# Swapping residues on a nanobody against ArdR

The target is the bacterial antirestriction protein ArdR: MDKIIKLNKLIKIAERWRKVNKEYEAGVVLIWGSKAYGWKDQLRDPHQERPGAIAVDAAGQVFEAQGGDDYNGAKCWIRMKDSGVVN

Starting nanobody, numbered sequentially: DVQLVESGGGLVQPGGSLRLSCAYSGSISSRPPMDWYRQAPGKERELVAGIYSGISTGADSTNYADSVKGRFTISRDSAKNTVYLQMNSLKPEDTAVYYCNAFDPWSSDPGEYWGQGTQVTVSS

Predicted complex (target, then binder):
């Protein structure tokens, strides 16, 4: 239940960012907590992000940076499911 | 104990230029994501420009609101812990208080910080 609310909030944050940055129609919006902090042209380079960072693509798919540590960055991007289930 | 101090605001004629500075200090990363916002009287605060760099030599990108694209440029001098907003071809609708915003997702206690703002007035 909380996961569905969390996913919807993340999607809304990314949508709001894109509304004011209209030239950035593709790629992913990067979010930490409730704050969009960056953008990448595609989902890549998880080592550049802290584990727990969120990426939201233009289709509203939500990914989380997982693995690694706060010093070395994350090891991979894992898609968060629409049902609110976290694997 | 993070401080953001904006400067460089002032009164300028339409078509003029100003450069805003935001010096950041305290318990904050050397290259945190940073944004400029502005708020005109009676309006909501709006994003103007942002700059992002990854933890290491990652993606380094800038973004701009449509209303300022081509006229404003955001940049960073990490050696001086300062972000700039170069504002060219200023218009009366750019009149607002400009705020620096830093968000540091790489600290052990990530936080969002705001400056006190600097007034920009473009007289008609």
């Amino acid at each position: 239940m909380d996961k569905i609310i969390k996913l919807n909030k993340l999607i809304k944050i990314a949508e709001r960012w894109r509304k004011v940055n209209k030239e950035y129609e593709a790629g992913v919006v990067l979010i930490w907590g409730s704050k969009a902090y960056g953008w990448k042209d595609q989902l890549r380079d998880p080592h550049q992000e802290r584990p727990g960072a969120i990426a939201v693509d233009a289709a509203g798919q939500v990914f989380e940076a997982q693995g690694g540590d706060d010093y070395n960055g994350a090891k991979c991007w894992i898609r968060m499911k629409d049902s609110g289930v976290v694997n | 104990d993070v401080q953001l101090v904006e400067s460089g605001g002032g009164l300028v004629q339409p078509g003029g230029s100003l450069r805003l500075s935001c010096a950041y200090s305290g318990s904050i990363s050397s290259r945190p994501p940073m944004d400029w916002y502005r708020q005109a009287p009676g309006k909501e605060r709006e994003l103007v420009a942002g700059i992002y760099s990854g933890i290491s030599t990652g993606a380094d990108s800038t973004n701009y609101a449509d209303s300022v694209k081509g006229r404003f440029t955001i940049s960073r001098d990490s050696a001086k812990n300062t972000v700039y907003l170069q504002m060219n071809s200023l218009k009366p609708e750019d009149t607002a208080v400009y705020y620096c915003n830093a968000f540091d997702p790489w600290s052990s206690d990530p936080g969002e910080y705001w400056g006190q703002g600097t007034q920009v007035t473009v007289s008609s």

All structures and outcomes here are computed predictions, not measurements.

## CDR3 near target Arg50

The first variant makes two swaps in the binder's CDR3, P105I and S107N. Pro105 rests on target Trp32 and Tyr37, and both old residues hydrogen-bond to target Arg50 through their backbones. With these swaps, the binder is predicted to hold the target more firmly, so this becomes the baseline. Those contacts survive, and Ile105 also packs against Arg50. The added nonpolar contact may help, but the pose shifts too, and neither swap is tested alone.

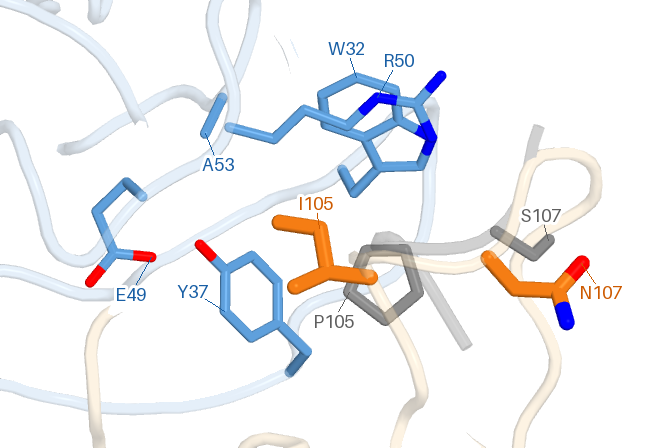
P105I and S107N near target Trp32, Tyr37 and Arg50, with old side chains gray, new ones orange and target residues blue. Here and below, any dashes link polar atoms that lie close in one sampled model; the text counts only contacts that most of the models share.

## The CDR2 loop

T57E replaces a threonine that only grazes target His47. What follows for predicted binding is severe impairment. No reliable pose emerges, and so faint an original contact doesn't explain why.

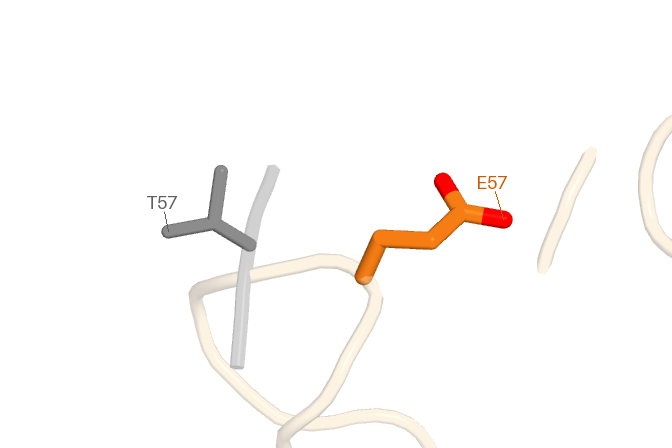
T57E laid onto the earlier pose, with no target residue close enough to draw.

G58R replaces a glycine that has no stable contact with the target. Carrying it, the binder is predicted to bind far better, and it becomes the baseline. Arg58 makes no stable contact either, but the pose shifts: binder Asp35 and Tyr37 regain their bonds to target Lys35, and binder Tyr52 returns to target Leu30. The effect looks indirect, perhaps because replacing glycine restricts the loop's shape.

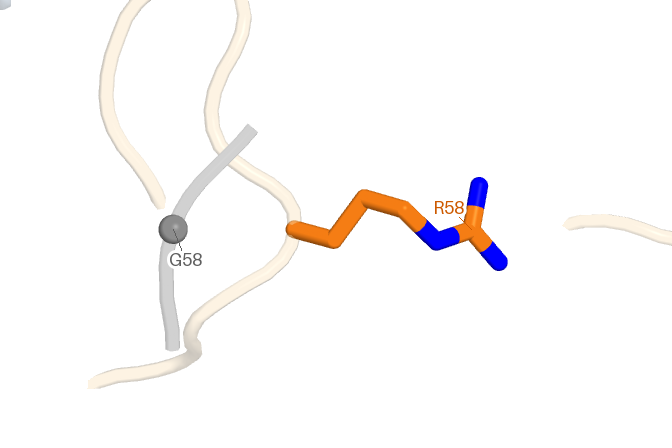
G58R with the old binder laid onto the new pose and no target residue within drawing range.

Next come I55V and S56G. Ile55 packs against target Gln48 and Glu49 and shares a backbone hydrogen bond with Gln48, while Ser56 has no regular partner. Predicted affinity drops far below the baseline. Val55 keeps Gln48 but loses Glu49, and the binder's framework loses hydrogen bonds to target Trp39 and Asn21. Shorter reach and a looser loop could both contribute.

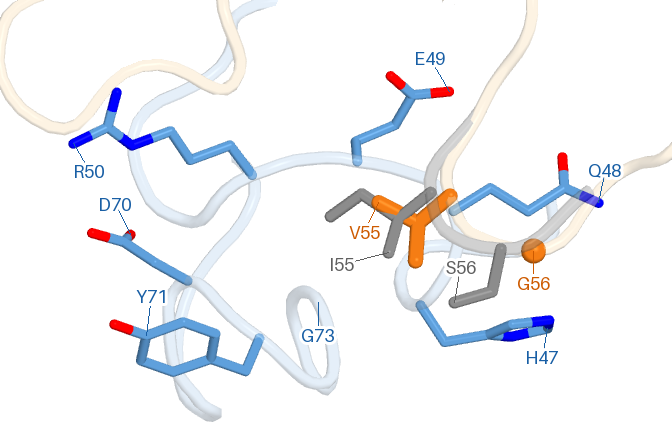
I55V and S56G beside target His47, Gln48, Glu49 and Arg50.

I55V alone trims one carbon from that same contact with target Gln48 and Glu49. The modelled binder holds the target much less firmly. Val55 ends up against target Tyr71 in a shifted pose, and binder Asp35 and Tyr37 let go of target Lys35. This swap is therefore damaging without S56G, possibly because isoleucine's extra reach helps seat the loop.

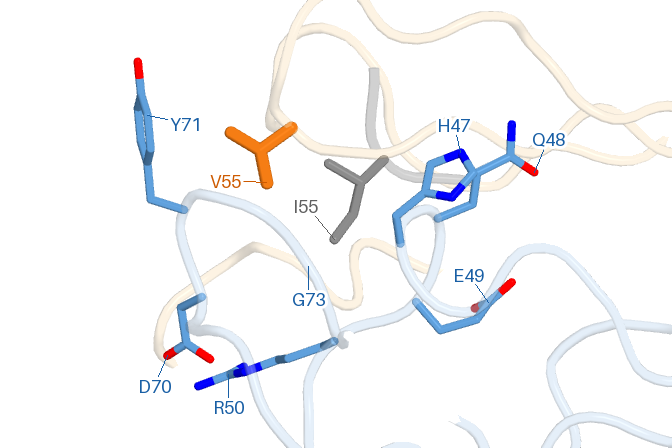
I55V with target Gln48, Glu49 and Tyr71.

G54L and I55Y enlarge both Gly54, which brushes target Gln48, and its neighbor Ile55. The expected result is badly impaired binding. The complex has no dependable pose. Two bulkier residues may crowd the loop, though their effects can't be separated.

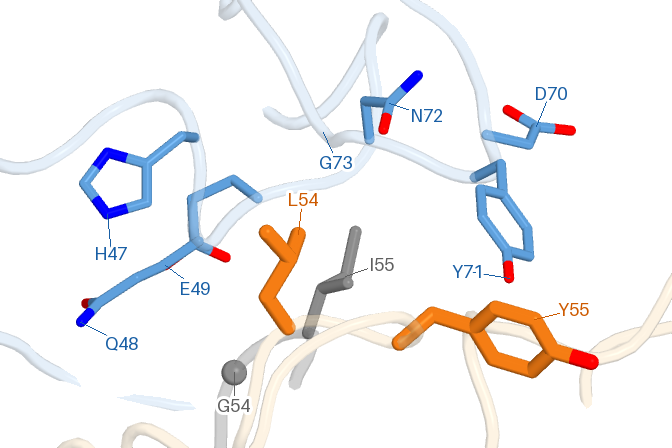
G54L and I55Y near target His47, Gln48, Glu49 and Tyr71.

Another variant combines G54N with N107S and E112R in CDR3. Gly54 skims target Gln48, Asn107's backbone bonds to target Arg50, and Glu112 forms a salt bridge with target Lys35. Carrying all three, the binder is predicted to bind far worse. Its placement is uncertain. Putting a positive charge opposite Lys35 is a plausible cause, as is losing glycine's backbone freedom.

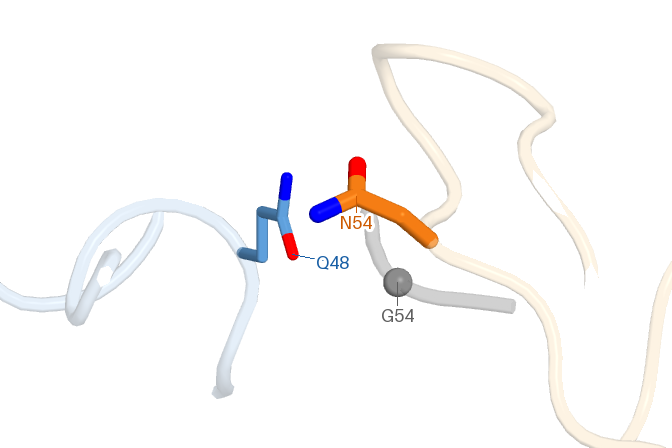
G54N laid onto the earlier pose beside target Gln48.

S53V changes a CDR2 serine with no lasting target contact. Computed affinity falls sharply. No trustworthy pose results, and the contacts offer no explanation.

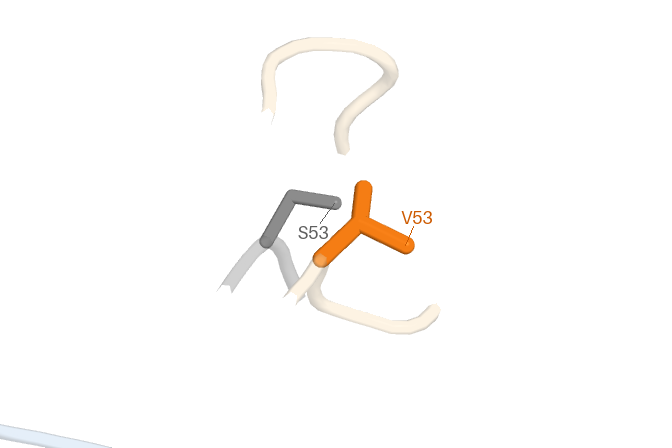
S53V, with no target residue near enough to show.

## The three loops and the target's strands

D35V in CDR1 replaces the aspartate that salt-bridges target Lys35, while S108V in CDR3 replaces a serine at the fringe of target Arg50. With this pair, the binder is predicted to grip much less firmly. It finds no clear position. The bridge can no longer form, but that needn't be the cause.

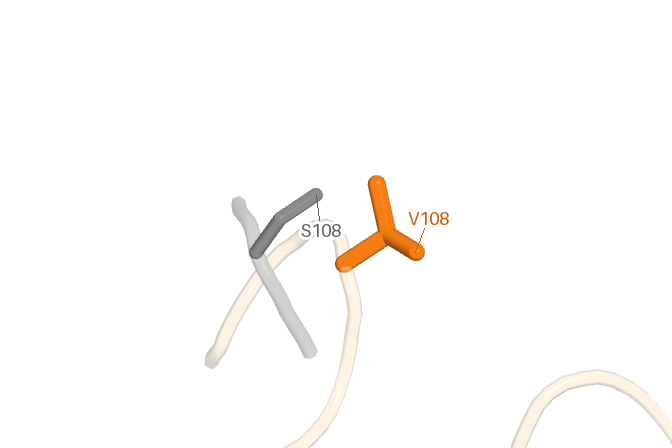
S108V, with no target residue in drawing range.

P33D, Y52M and G54L come together. Pro33 in CDR1 sits on target Tyr37, and Gly54 just reaches target Gln48. Tyr52 in CDR2 covers target Leu30, Tyr37, Gly38 and Glu49, hydrogen-bonding to the last. Predicted binding suffers heavily, and the pose is unresolved. Methionine lacks tyrosine's ring and hydroxyl, and aspartate is a poor partner for an aromatic face, so there are several suspects.

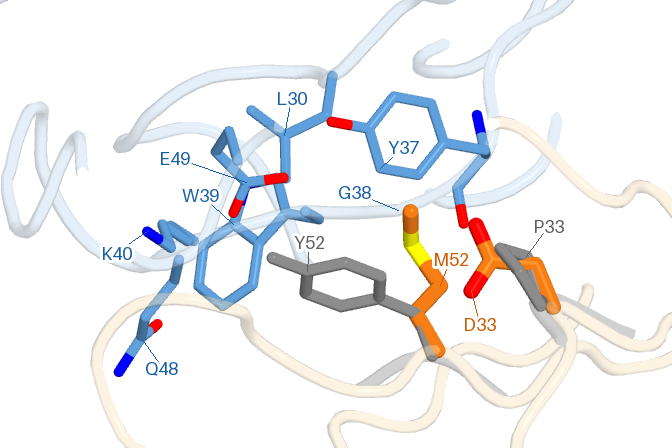
Y52M and P33D laid onto the earlier pose, near target Leu30, Tyr37, Gly38 and Glu49.

Y52K and F103M replace that same tyrosine and the CDR3 phenylalanine lying against target Trp32, Lys35 and Tyr37. This binder is expected to bind far worse than the baseline. No convincing complex forms. Flexible chains probably cover these strands less well than flat rings do.

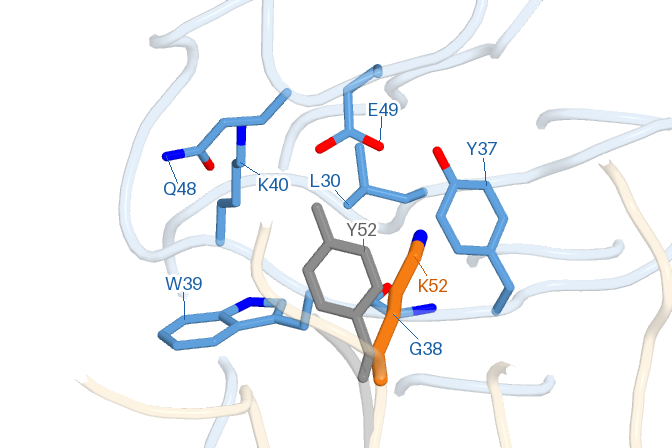
Y52K laid onto the earlier pose, with target Leu30, Tyr37, Gly38 and Glu49.

D35Y, I55G and P110L alter the bridge to target Lys35, the packing on target Gln48 and Glu49, and a CDR3 proline resting on target Arg50. Modelled affinity is greatly reduced, with no settled pose. Since merely shortening Ile55 hurts, deleting its side chain may be enough to account for this.

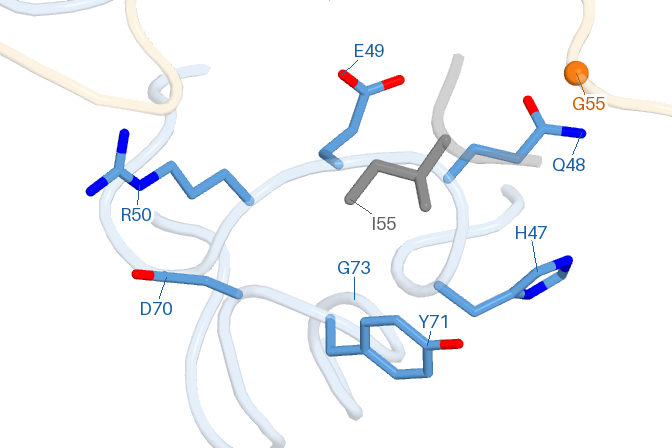
I55G laid onto the earlier pose, near target Gln48, Glu49 and Arg50.

D35N and P110I again change the binder's partners for target Lys35 and Arg50. The predicted hold is much weaker. In a shifted pose, Asn35 only brushes target Tyr37, and Ile110 moves onto target Trp32 and Lys35. Binder Tyr52 leaves target Leu30 and Tyr37, and binder Tyr37 loses its bond to Lys35. The new packing apparently fails to repay these losses.

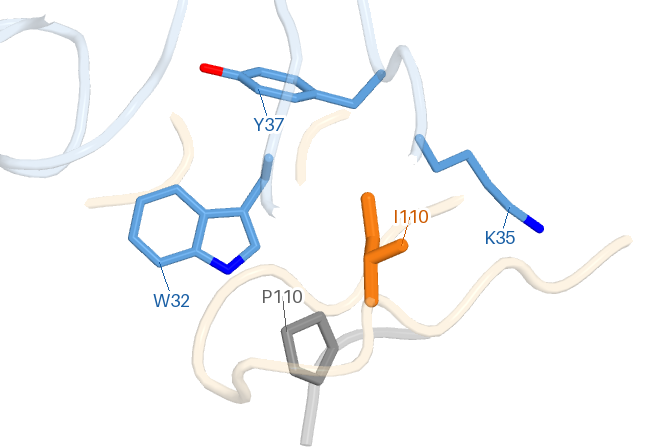
P110I with the old binder laid onto the new pose, beside target Trp32, Lys35 and Tyr37.

Y52S, F103Y and P110E affect the ring on target Leu30, the ring on target Trp32 and the proline on target Arg50. The computed consequence is a large loss of binding. The binder can't be placed with confidence. Serine would leave most of Tyr52's footprint bare, though the other swaps may share the blame.

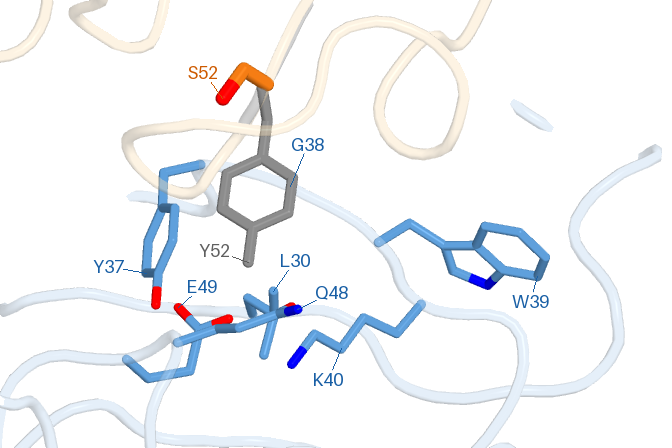
Y52S laid onto the earlier pose, near target Leu30, Tyr37, Gly38 and Glu49.

D35L, S53V and N107S change the aspartate paired with target Lys35, the noncontacting Ser53, and the asparagine whose backbone bonds to target Arg50. Carrying these, the binder is predicted to bind better, making this the baseline. Leu35 lightly touches target Tyr37 and Gly38, Val53 skims target Gln48, and Ser107 keeps the Arg50 bond. The pose shifts, bringing binder Arg31 to the backbone of target Tyr71 and binder Glu44 onto target Val20.

So the Asp35 salt bridge is dispensable in this pose, and S53V, harmful alone, is tolerated in company. The gain may come from the rearrangement, and no single swap can claim it.

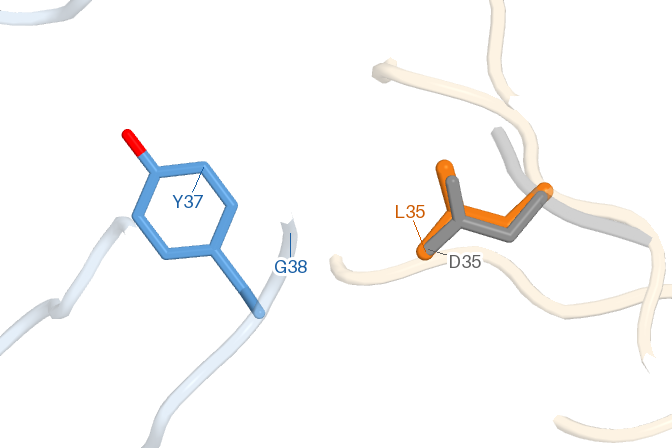
D35L with the old binder laid onto the new pose, beside target Tyr37 and Gly38.

## Contacts along target His47 to Arg50

I55H replaces an isoleucine that now packs against target His47 and Asn72. Predicted affinity roughly matches the baseline, and the swap isn't kept. His55 packs against target Tyr71 and Asn72 and hydrogen-bonds to Tyr71's backbone. It seems to trade one set of contacts for an equivalent one on these polar loops.

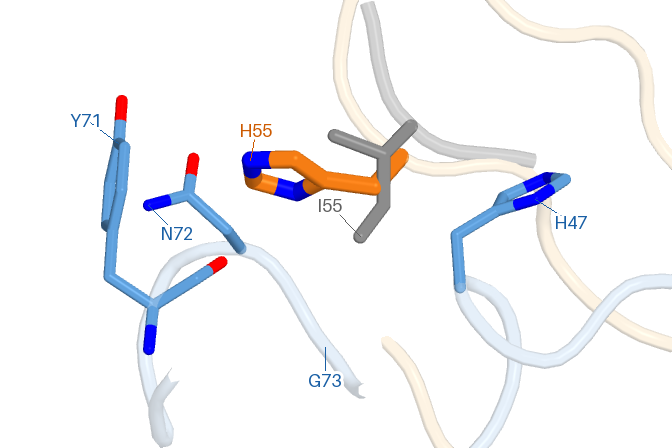
I55H among target His47, Tyr71, Asn72 and Gly73.

Y52G and I105V shrink two side chains. Tyr52 now contacts target Leu30, Lys40 and Gln48 and bonds to the backbone of target Trp39, while Ile105 lies on target Trp32, Tyr37 and Arg50. The binder is predicted to hold on far less firmly, and no credible pose remains. Losing the whole tyrosine side chain is the likelier cause, but neither swap is isolated.

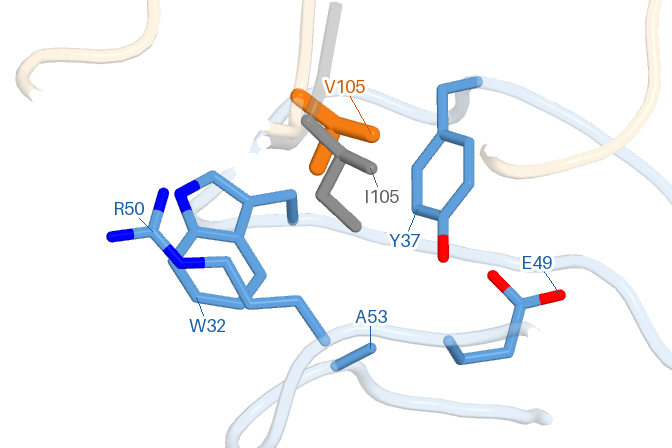
I105V near target Trp32, Tyr37 and Arg50.

## What ArdR wants from a binder

The best design carries D35L, S53V, G58R and P105I, with Ser107 restored. It has a confidently modelled interface and is predicted to bind far better than the start.

Its sequence: DVQLVESGGGLVQPGGSLRLSCAYSGSISSRPPMLWYRQAPGKERELVAGIYVGISTRADSTNYADSVKGRFTISRDSAKNTVYLQMNSLKPEDTAVYYCNAFDIWSSDPGEYWGQGTQVTVSS

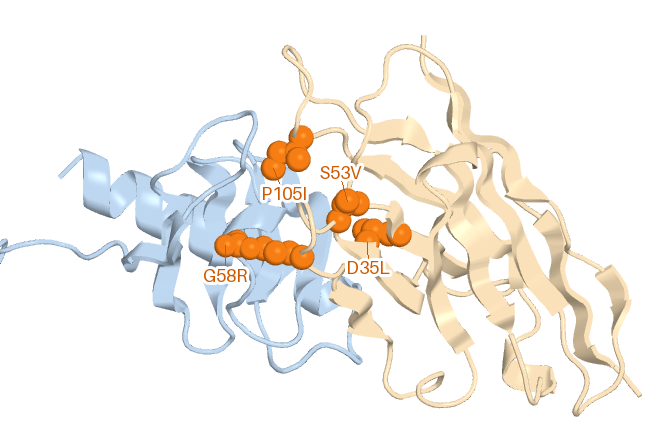
The final complex, with the target pale blue, the binder pale orange and side chains that differ from the start as orange spheres.

The predictions favor nonpolar cover over target Trp32 and Tyr37, supplied by binder Pro33, Phe103, Ile105 and Pro110, with binder Glu112 countering target Lys35. Target Arg50 takes hydrogen bonds from the CDR3 backbone, with either serine or asparagine at 107, and binder Trp106 packs alongside it. Binder Leu47 adds framework contact with target Trp17 and Tyr24.

In CDR2, they favor tyrosine at 52, for its broad ring and hydroxyl, and a side chain larger than valine at 55: isoleucine, or histidine in the final pose. Arginine at 58 gives the clearest single gain, although it only reaches target His47 in the final pose. Position 35 can be aspartate or, with its accompanying swaps, leucine.

The predictions argue against glutamate at 57, shrinking Ile55 and making S53V alone. Every variant that replaces Tyr52, Gly54, Phe103 or Pro110, or reverses Glu112's charge, also fares badly, though always alongside other swaps. Because the pose moves so readily, a swap is best judged again whenever its background changes.